The target is dephospho-CoA kinase from Aquificaceae: MKDWKIYEKKLGELKDYLEKNYATNPDVEVRLLLPYEEGFYHDREVPYILVKYYIDEERFHERKIELFDYYLDKDTKEIINMLTAMIEEFIMEIEQSEYGGG

The starting design is a minibinder of 92 residues: DREAREKLDRLSPKGRRYVRFIRRATGLSLEDAIHIYLLFAGDPDGYERAKRQYEERVDRQMRRRPERFDLFRSADDLLRMLYRVVREELRQ

Here is the predicted structure of the unmutated complex.
Amino acid sequence: MKDWKIYEKKLGELKDYLEKNYATNPDVEVRLLLPYEEGFYHDREVPYILVKYYIDEERFHERKIELFDYYLDKDTKEIINMLTAMIEEFIMEIEQSEYGGG
Amino acid sequence: DREAREKLDRLSPKGRRYVRFIRRATGLSLEDAIHIYLLFAGDPDGYERAKRQYEERVDRQMRRRPERFDLFRSADDLLRMLYRVVREELRQ
């Protein structure tokens, strides 16, 4: 893994797009987290997308999508398309398991 | 908090969903989130009343945890987004 700091501008662009895209969804929270940022919890110093799906007042499901350098080297539009697909797949998985796909 | 929980339980499932969203988005108490929701959902002047009563409290939360709120330029920006989401849902 190259030093994530060389991708700082691209990570900022991804953060702005993805967090804003999901900011109006009442069930889903999407955050891009950088090493040393509050709320960052990972064994490695690798930025990740944290996706949370809230079920009720006390329960949620979450998934981390790691942003390795070989991934960040891709075109920004390609990265966004891939991340959006992964986030939507996670959302569908949770909705099916909790609500039966209905 | 018992009284707030009882008020929450009397809301529809949809109402409870949006109260949780408002609470999470603002960092405010459950009681405050319920009141904001009721203003947004039921009061013709609800946005302006919520702004008058809660804007400073939301601004305080934003100053305490700026990284949690960096999508929003101000407490008013955040409250406007929440209002639009609640009102859009009610039209459906």

The site on the target spans a helix carrying Lys15, Glu19 and Lys20, a loop from Ala23 to Asp27, and neighbouring strands that include Glu29, Leu32 and Tyr54. It also takes in two acidic pairs, Glu37 with Glu38 and Asp56 with Glu57. The binder faces this surface with helices 1, 2 and 5 and a loop. Each step alters the current lead, meaning the best design so far, and is compared with it. All structures and binding effects here come from computation, not from measurement.

What does Arg68Met do in the binder's loop? The variant is far inferior by the score, so the starting design remains the current lead. Arg68 lies near the target's Arg31, and removing one of two neighbouring positive charges might seem helpful. With methionine, however, no reliable binding arrangement is predicted, a loss that the original contact does not explain.

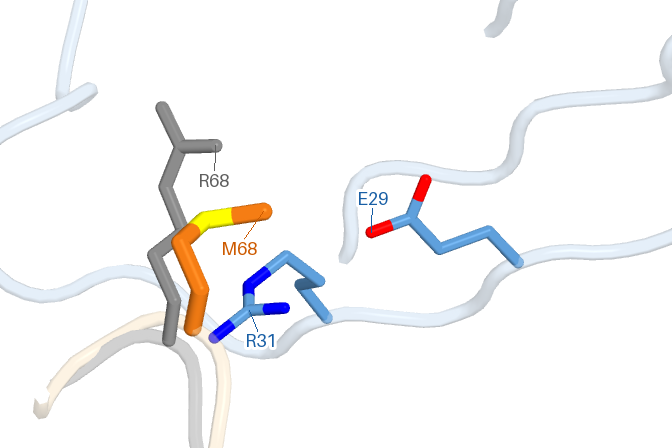
Binder substitution Arg68Met beside target Glu29 and Arg31, with the old side chain in gray, the new in orange and target residues in blue. In every panel, a dashed line is a polar contact in that particular model; the text counts only contacts that most of the models share.

How does the binder fare with Tyr18Leu in helix 2 and Asp70Ser in the loop? The pair is superior by the score, and both are carried forward. Tyr18 rests against the target's Pro26, which leucine only grazes. Serine gives up Asp70's salt bridge to target Lys15 but also removes a negative charge near target Glu19, while binder Arg68 now packs against target Arg31. Relief of repulsion may contribute, though neither substitution can be credited alone.

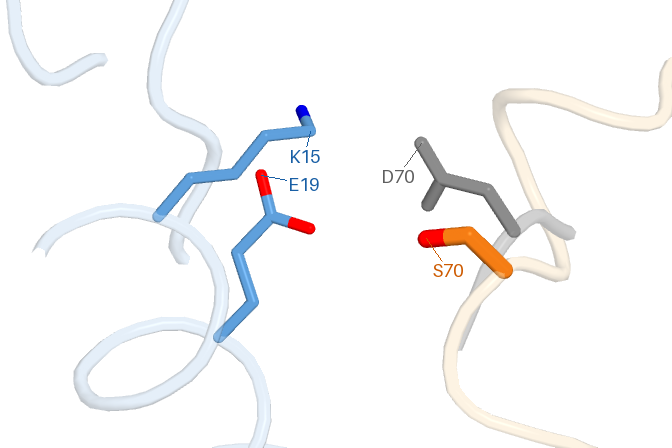
Binder substitution Asp70Ser, with target Lys15 and Glu19.

What follows from Arg20Met in the binder's helix 2? The score is essentially unchanged, and the substitution is not kept. Arg20 lies against the target's Asp56 and Glu57 and forms a salt bridge with the latter, whereas methionine keeps only the packing against Glu57. Elsewhere, binder Val85 and Glu89 gain contact with target Pro26, while binder Phe21 and Arg68 lose contacts. These gains and losses may roughly cancel.

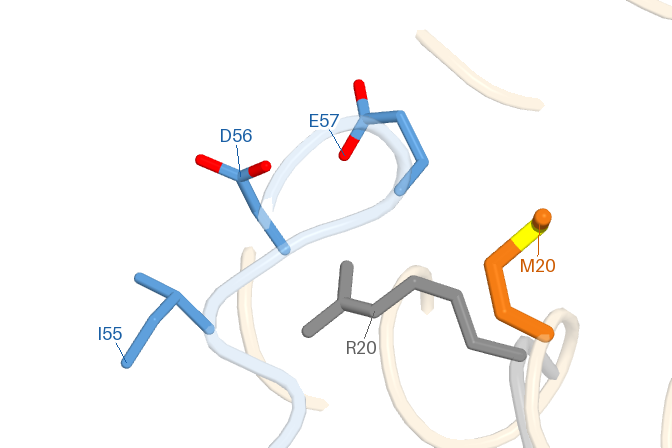
Binder substitution Arg20Met, with target Ile55, Asp56 and Glu57.

What happens when Glu67Arg reverses a charge in the binder's loop? This step is far superior by the score and becomes the current lead. The glutamate sits near the target's Glu38, like charge against like. Arginine instead forms a salt bridge with target Glu37 and packs against that residue, Lys15 and Leu34. It also hydrogen-bonds to the backbone of target Leu32, and its own backbone bonds to Lys15. This network appears to outweigh the nearness of that lysine's positive charge.

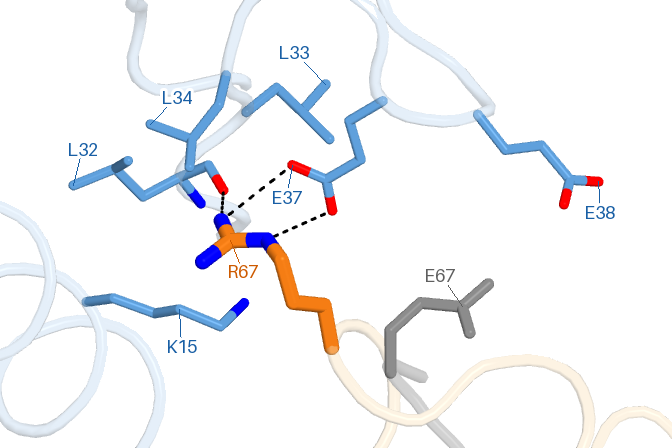
Binder substitution Glu67Arg among target Lys15, Leu32, Leu34, Glu37 and Glu38.

Where does Arg17Tyr, in the binder's helix 2, rank? By the score it is far inferior, and Arg17 stays. The arginine lies along the target's Pro26 and Asp27 and makes a salt bridge with the aspartate. Tyrosine offers a ring for packing but no positive charge, which may be why the variant cannot be placed on the target with confidence.

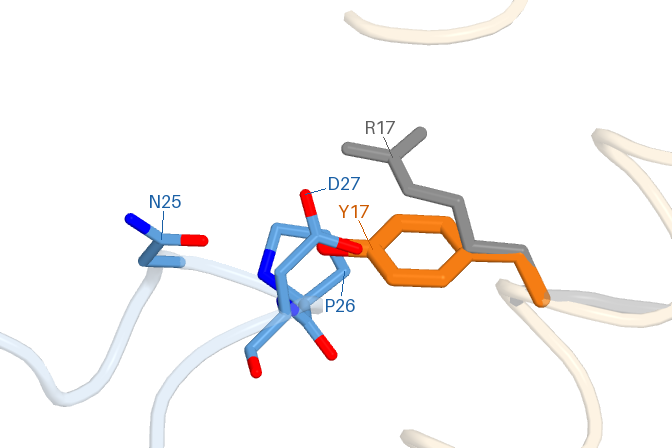
Binder substitution Arg17Tyr, laid onto the earlier design's pose beside target Asn25, Pro26 and Asp27.

What is the effect of Arg20Lys on the binder? The result is far inferior by the score and is set aside. Lysine still touches target Glu57 but loses the salt bridge and the contact with Asp56. Binder Arg24 and Arg68 also lose their contacts with target Glu29, and binder Arg17 leaves target Pro26, although binder Arg5 gains a salt bridge to target Glu58. Positive charge alone is evidently not enough. Since methionine also lacks the Glu57 bridge and scores level with arginine, the wider rearrangement may matter more here.

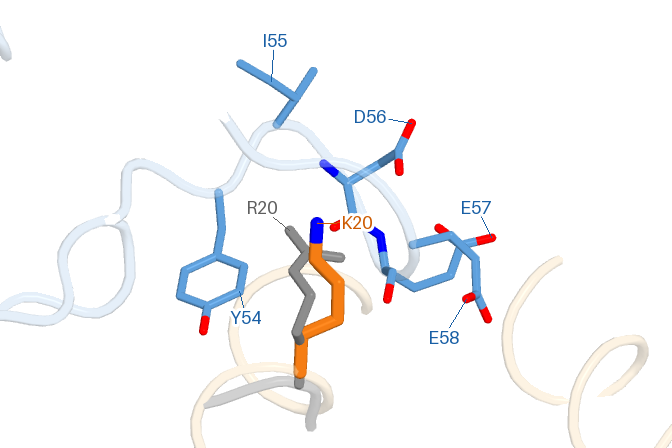
Binder substitution Arg20Lys, with target residues Tyr54 to Glu58.

How does Arg67Asp in the binder's loop compare? It scores as far inferior, leaving the current lead in place. The short aspartate keeps none of arginine's contacts with target Lys15, Leu32 and Leu34, and it puts a negative charge beside target Glu37, the former salt-bridge partner. Lost contacts and added repulsion probably both count.

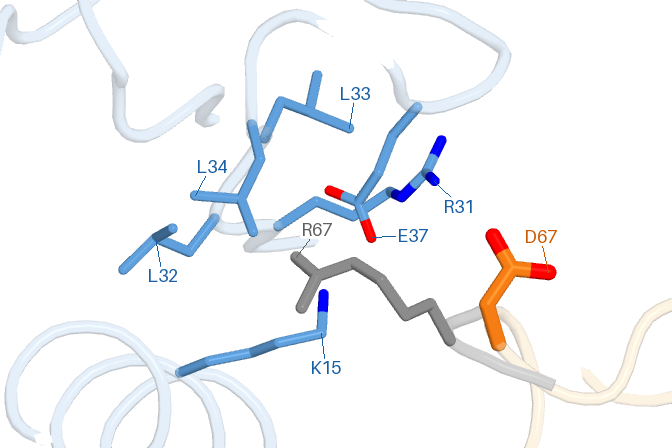
Binder substitution Arg67Asp, with target Lys15, Leu32, Leu34 and Glu37.

What comes of Arg20Asp in the binder's helix 2? The score marks it far inferior, and it is dropped. Where arginine reaches the target's Asp56 and Glu57, aspartate would present a short acidic side chain to two others. Repulsion is a reasonable inference, but the modelled complex is too uncertain to show any new contacts.

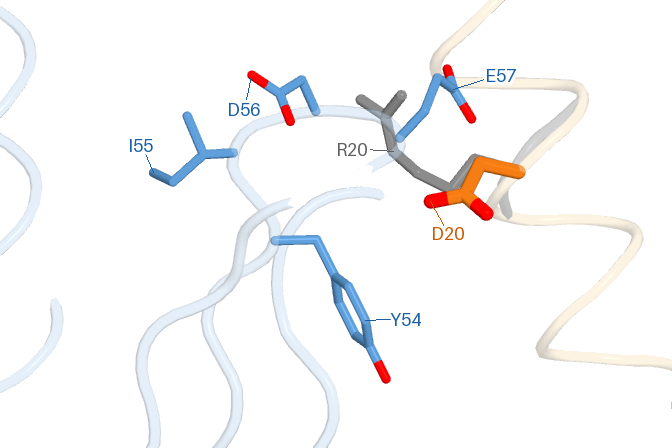
Binder substitution Arg20Asp, laid onto the earlier design's pose near target Tyr54, Asp56 and Glu57.

How does the binder respond to Phe21Ile, one position along that helix? This variant is far inferior by the score, so phenylalanine is retained. Its ring covers Thr24 and Pro26 in the target's loop, and with isoleucine no dependable placement emerges. Both side chains are hydrophobic, which suggests that the ring's reach and flat face matter.

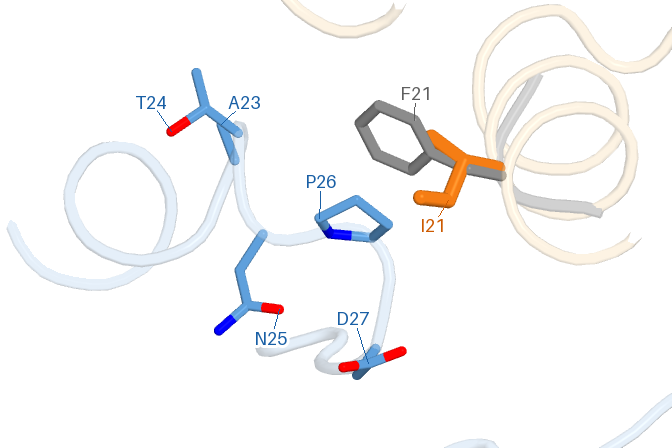
Binder substitution Phe21Ile, overlaid on the earlier design's pose with target residues Ala23 to Asp27.

What does Arg63Asp do in the binder's helix 4? It proves far inferior by the score and is not adopted. Neither residue makes a lasting contact with the target, so the effect seems indirect. Binder Arg65 loses its salt bridge to target Glu38, binder Arg67 its backbone hydrogen bond to target Lys15, and binder Arg24 its packing against target Glu29. The aspartate may unsettle the nearby binder loop or make the region less attractive to an acidic surface.

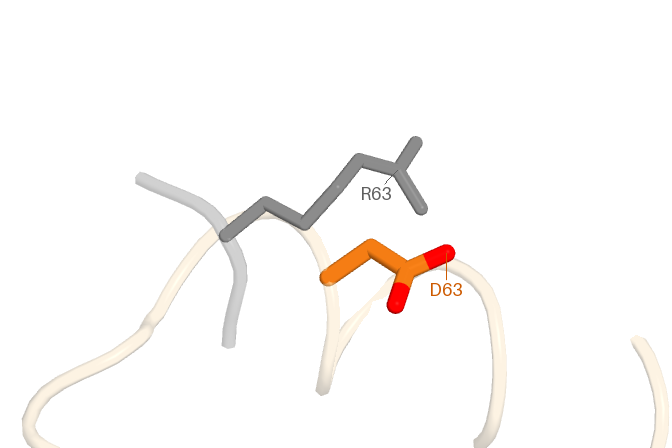
Binder substitution Arg63Asp, with no target residue close enough to draw.

What happens with Leu71Val in the binder's loop? Valine is inferior by the score, and leucine stays. Leucine spans Glu19 and Lys20 on the target's helix, while the shorter valine reaches only Lys20. Binder Arg67 also loses its hydrogen bonds to target Lys15 and Leu32, and binder Arg24 its contact with target Glu29. Leucine's extra length may help seat the loop.

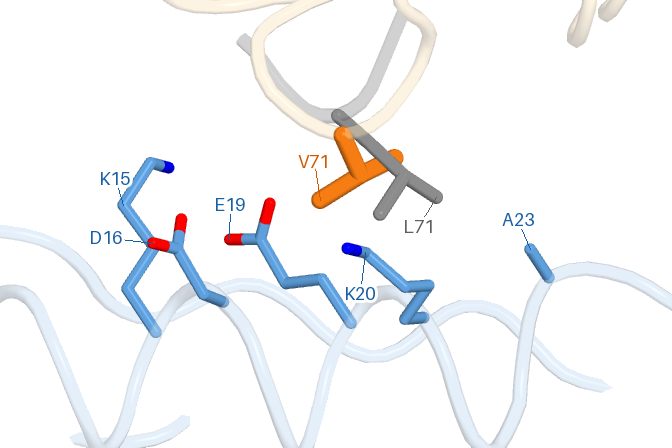
Binder substitution Leu71Val, with target Lys15, Asp16, Glu19, Lys20 and Ala23.

How do Arg24Val in the binder's helix 2 and Glu89Asp in helix 5 perform together? By the score they are far inferior, and neither is kept. Arg24 hydrogen-bonds to the backbone of target Pro26 and lies against target Glu29 and Tyr54, whereas Glu89 merely brushes Pro26. The variant has no trustworthy predicted arrangement. Valine's side chain cannot make that hydrogen bond, so it is the likelier cause, but this step does not separate the two.

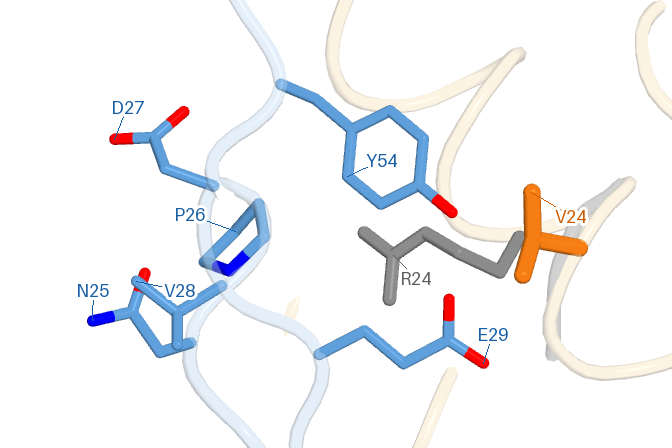
Binder substitution Arg24Val, laid onto the earlier design's pose with target Pro26, Glu29 and Tyr54.

Where does Leu8His, in the binder's helix 1, rank? It is superior by the score and joins the current lead. Both side chains pack against target Glu57, and binder Arg68 loses its salt bridge to target Glu29 and its packing against target Arg31. A polar histidine may suit an acidic neighbour better than leucine does, although the contacts alone do not account for the gain.

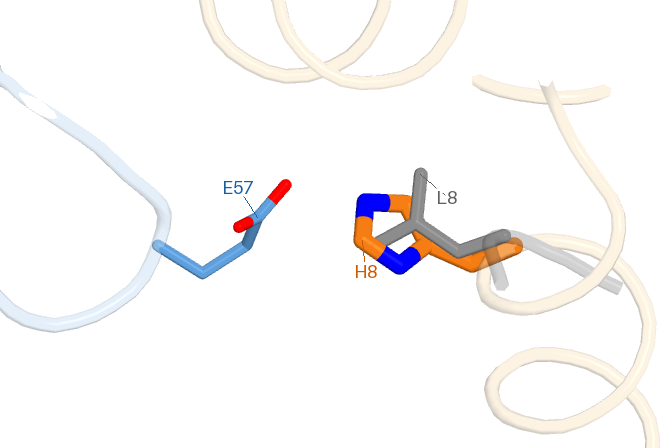
Binder substitution Leu8His beside target Glu57.

What is the effect of Leu18Gln in the binder's helix 2? Glutamine comes out far inferior by the score, so Leu18 remains. In the current lead, leucine sits against target Pro26, which glutamine scarcely reaches. A polar amide is probably a poor partner for proline's nonpolar ring.

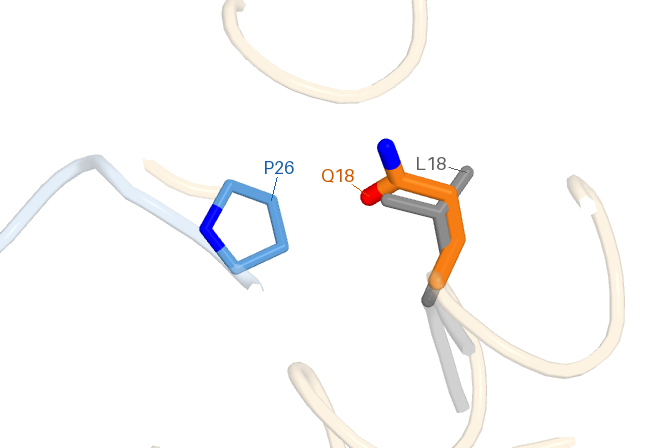
Binder substitution Leu18Gln beside target Pro26.

What follows when Arg67Glu puts the starting residue back in the binder's loop? The design is far inferior by the score, and arginine is kept. Its hydrogen bonds, packing and salt bridge all vanish, leaving a negative charge near target Glu37. Binder Arg68 regains target Glu29 and Arg31, and binder Leu71 regains target Glu19, apparently without making up the loss. Acids of either length thus seem ill suited to this position.

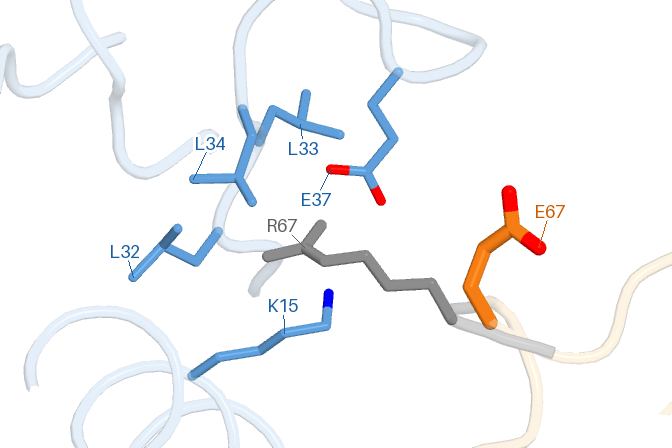
Binder substitution Arg67Glu, with target Lys15, Leu32, Leu34 and Glu37.

How does Arg84Ser in the binder's helix 5 compare? It is about level by the score, and the current lead stands. Neither side chain engages the target consistently, which fits a tolerant position. Binder Arg24 gains a hydrogen bond to the backbone of target Val28, with no evident benefit.

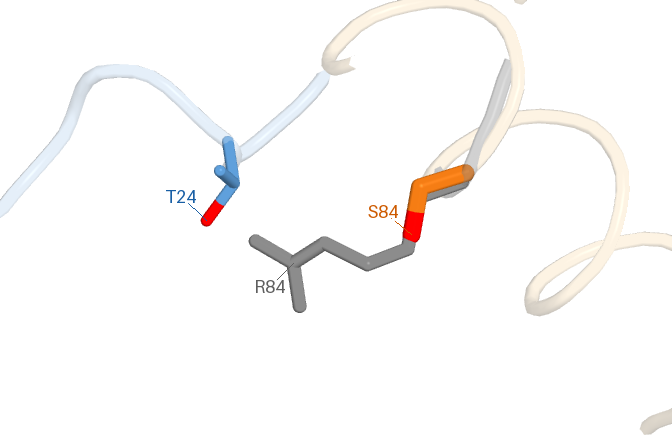
Binder substitution Arg84Ser, with target Thr24.

What does Arg20Asp do now that the binder carries His8? It is again far inferior by the score and is discarded. Arginine's packing against target Asp56 and Glu57, with its salt bridge to Glu57, gives way to a complex that cannot be modelled reliably. Histidine at position 8 does not appear to make an acid any more acceptable here.

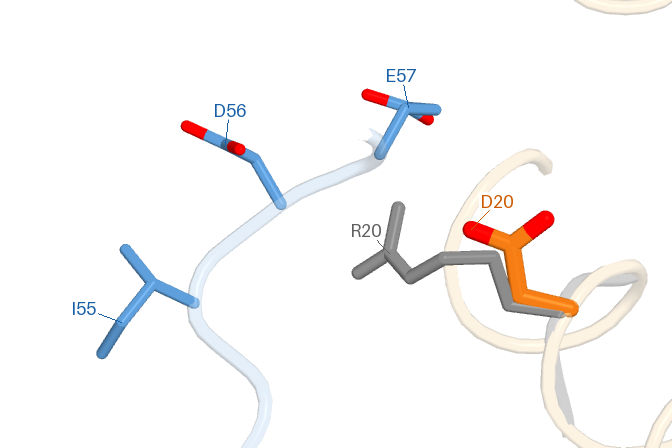
Binder substitution Arg20Asp, overlaid on the earlier design's pose near target Ile55, Asp56 and Glu57.

The best design of the series carries Leu8His, Tyr18Leu, Glu67Arg and Asp70Ser. It is far superior to the start by the score, and its interface is predicted with confidence.

Its sequence is: DREAREKHDRLSPKGRRLVRFIRRATGLSLEDAIHIYLLFAGDPDGYERAKRQYEERVDRQMRRRPRRFSLFRSADDLLRMLYRVVREELRQ

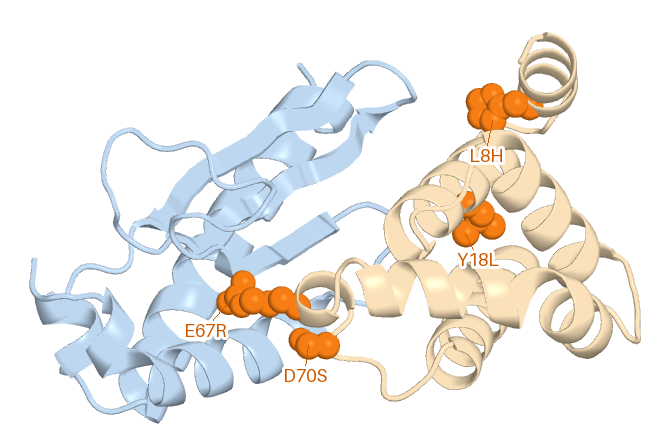
The final complex, with the target in pale blue, the binder in pale orange and side chains that differ from the start as orange spheres.

The predictions favor a binder that offers arginines to this target's acidic patches and nonpolar side chains to its loop at Thr24 and Pro26. The clearest case is binder Arg67, which pairs with target Glu37 and bonds to the target backbone, while binder Arg65 pairs with target Glu38. On helix 2, Arg17 meets target Asp27, and Arg16 and Arg20 meet target Glu57, where helix 1 does better with His8 than with leucine. Methionine is tolerated at binder position 20 in the one design tested, but lysine and aspartate are not. Binder Arg24 bonds to the backbone of target Pro26, though its importance is not tested alone.

For packing, the predictions favor binder Leu18 and an aromatic Phe21 over the target's loop, joined there by Met81 and Val85, and binder Leu71 against the target's helix. They argue against acids at binder positions 20, 63 and 67, tyrosine at 17, glutamine at 18, and smaller branched residues at 21 and 71. Binder Arg63 and Arg68 also seem worth keeping despite having no steady contact in the final interface, since the replacement tried at each sharply worsens predicted binding.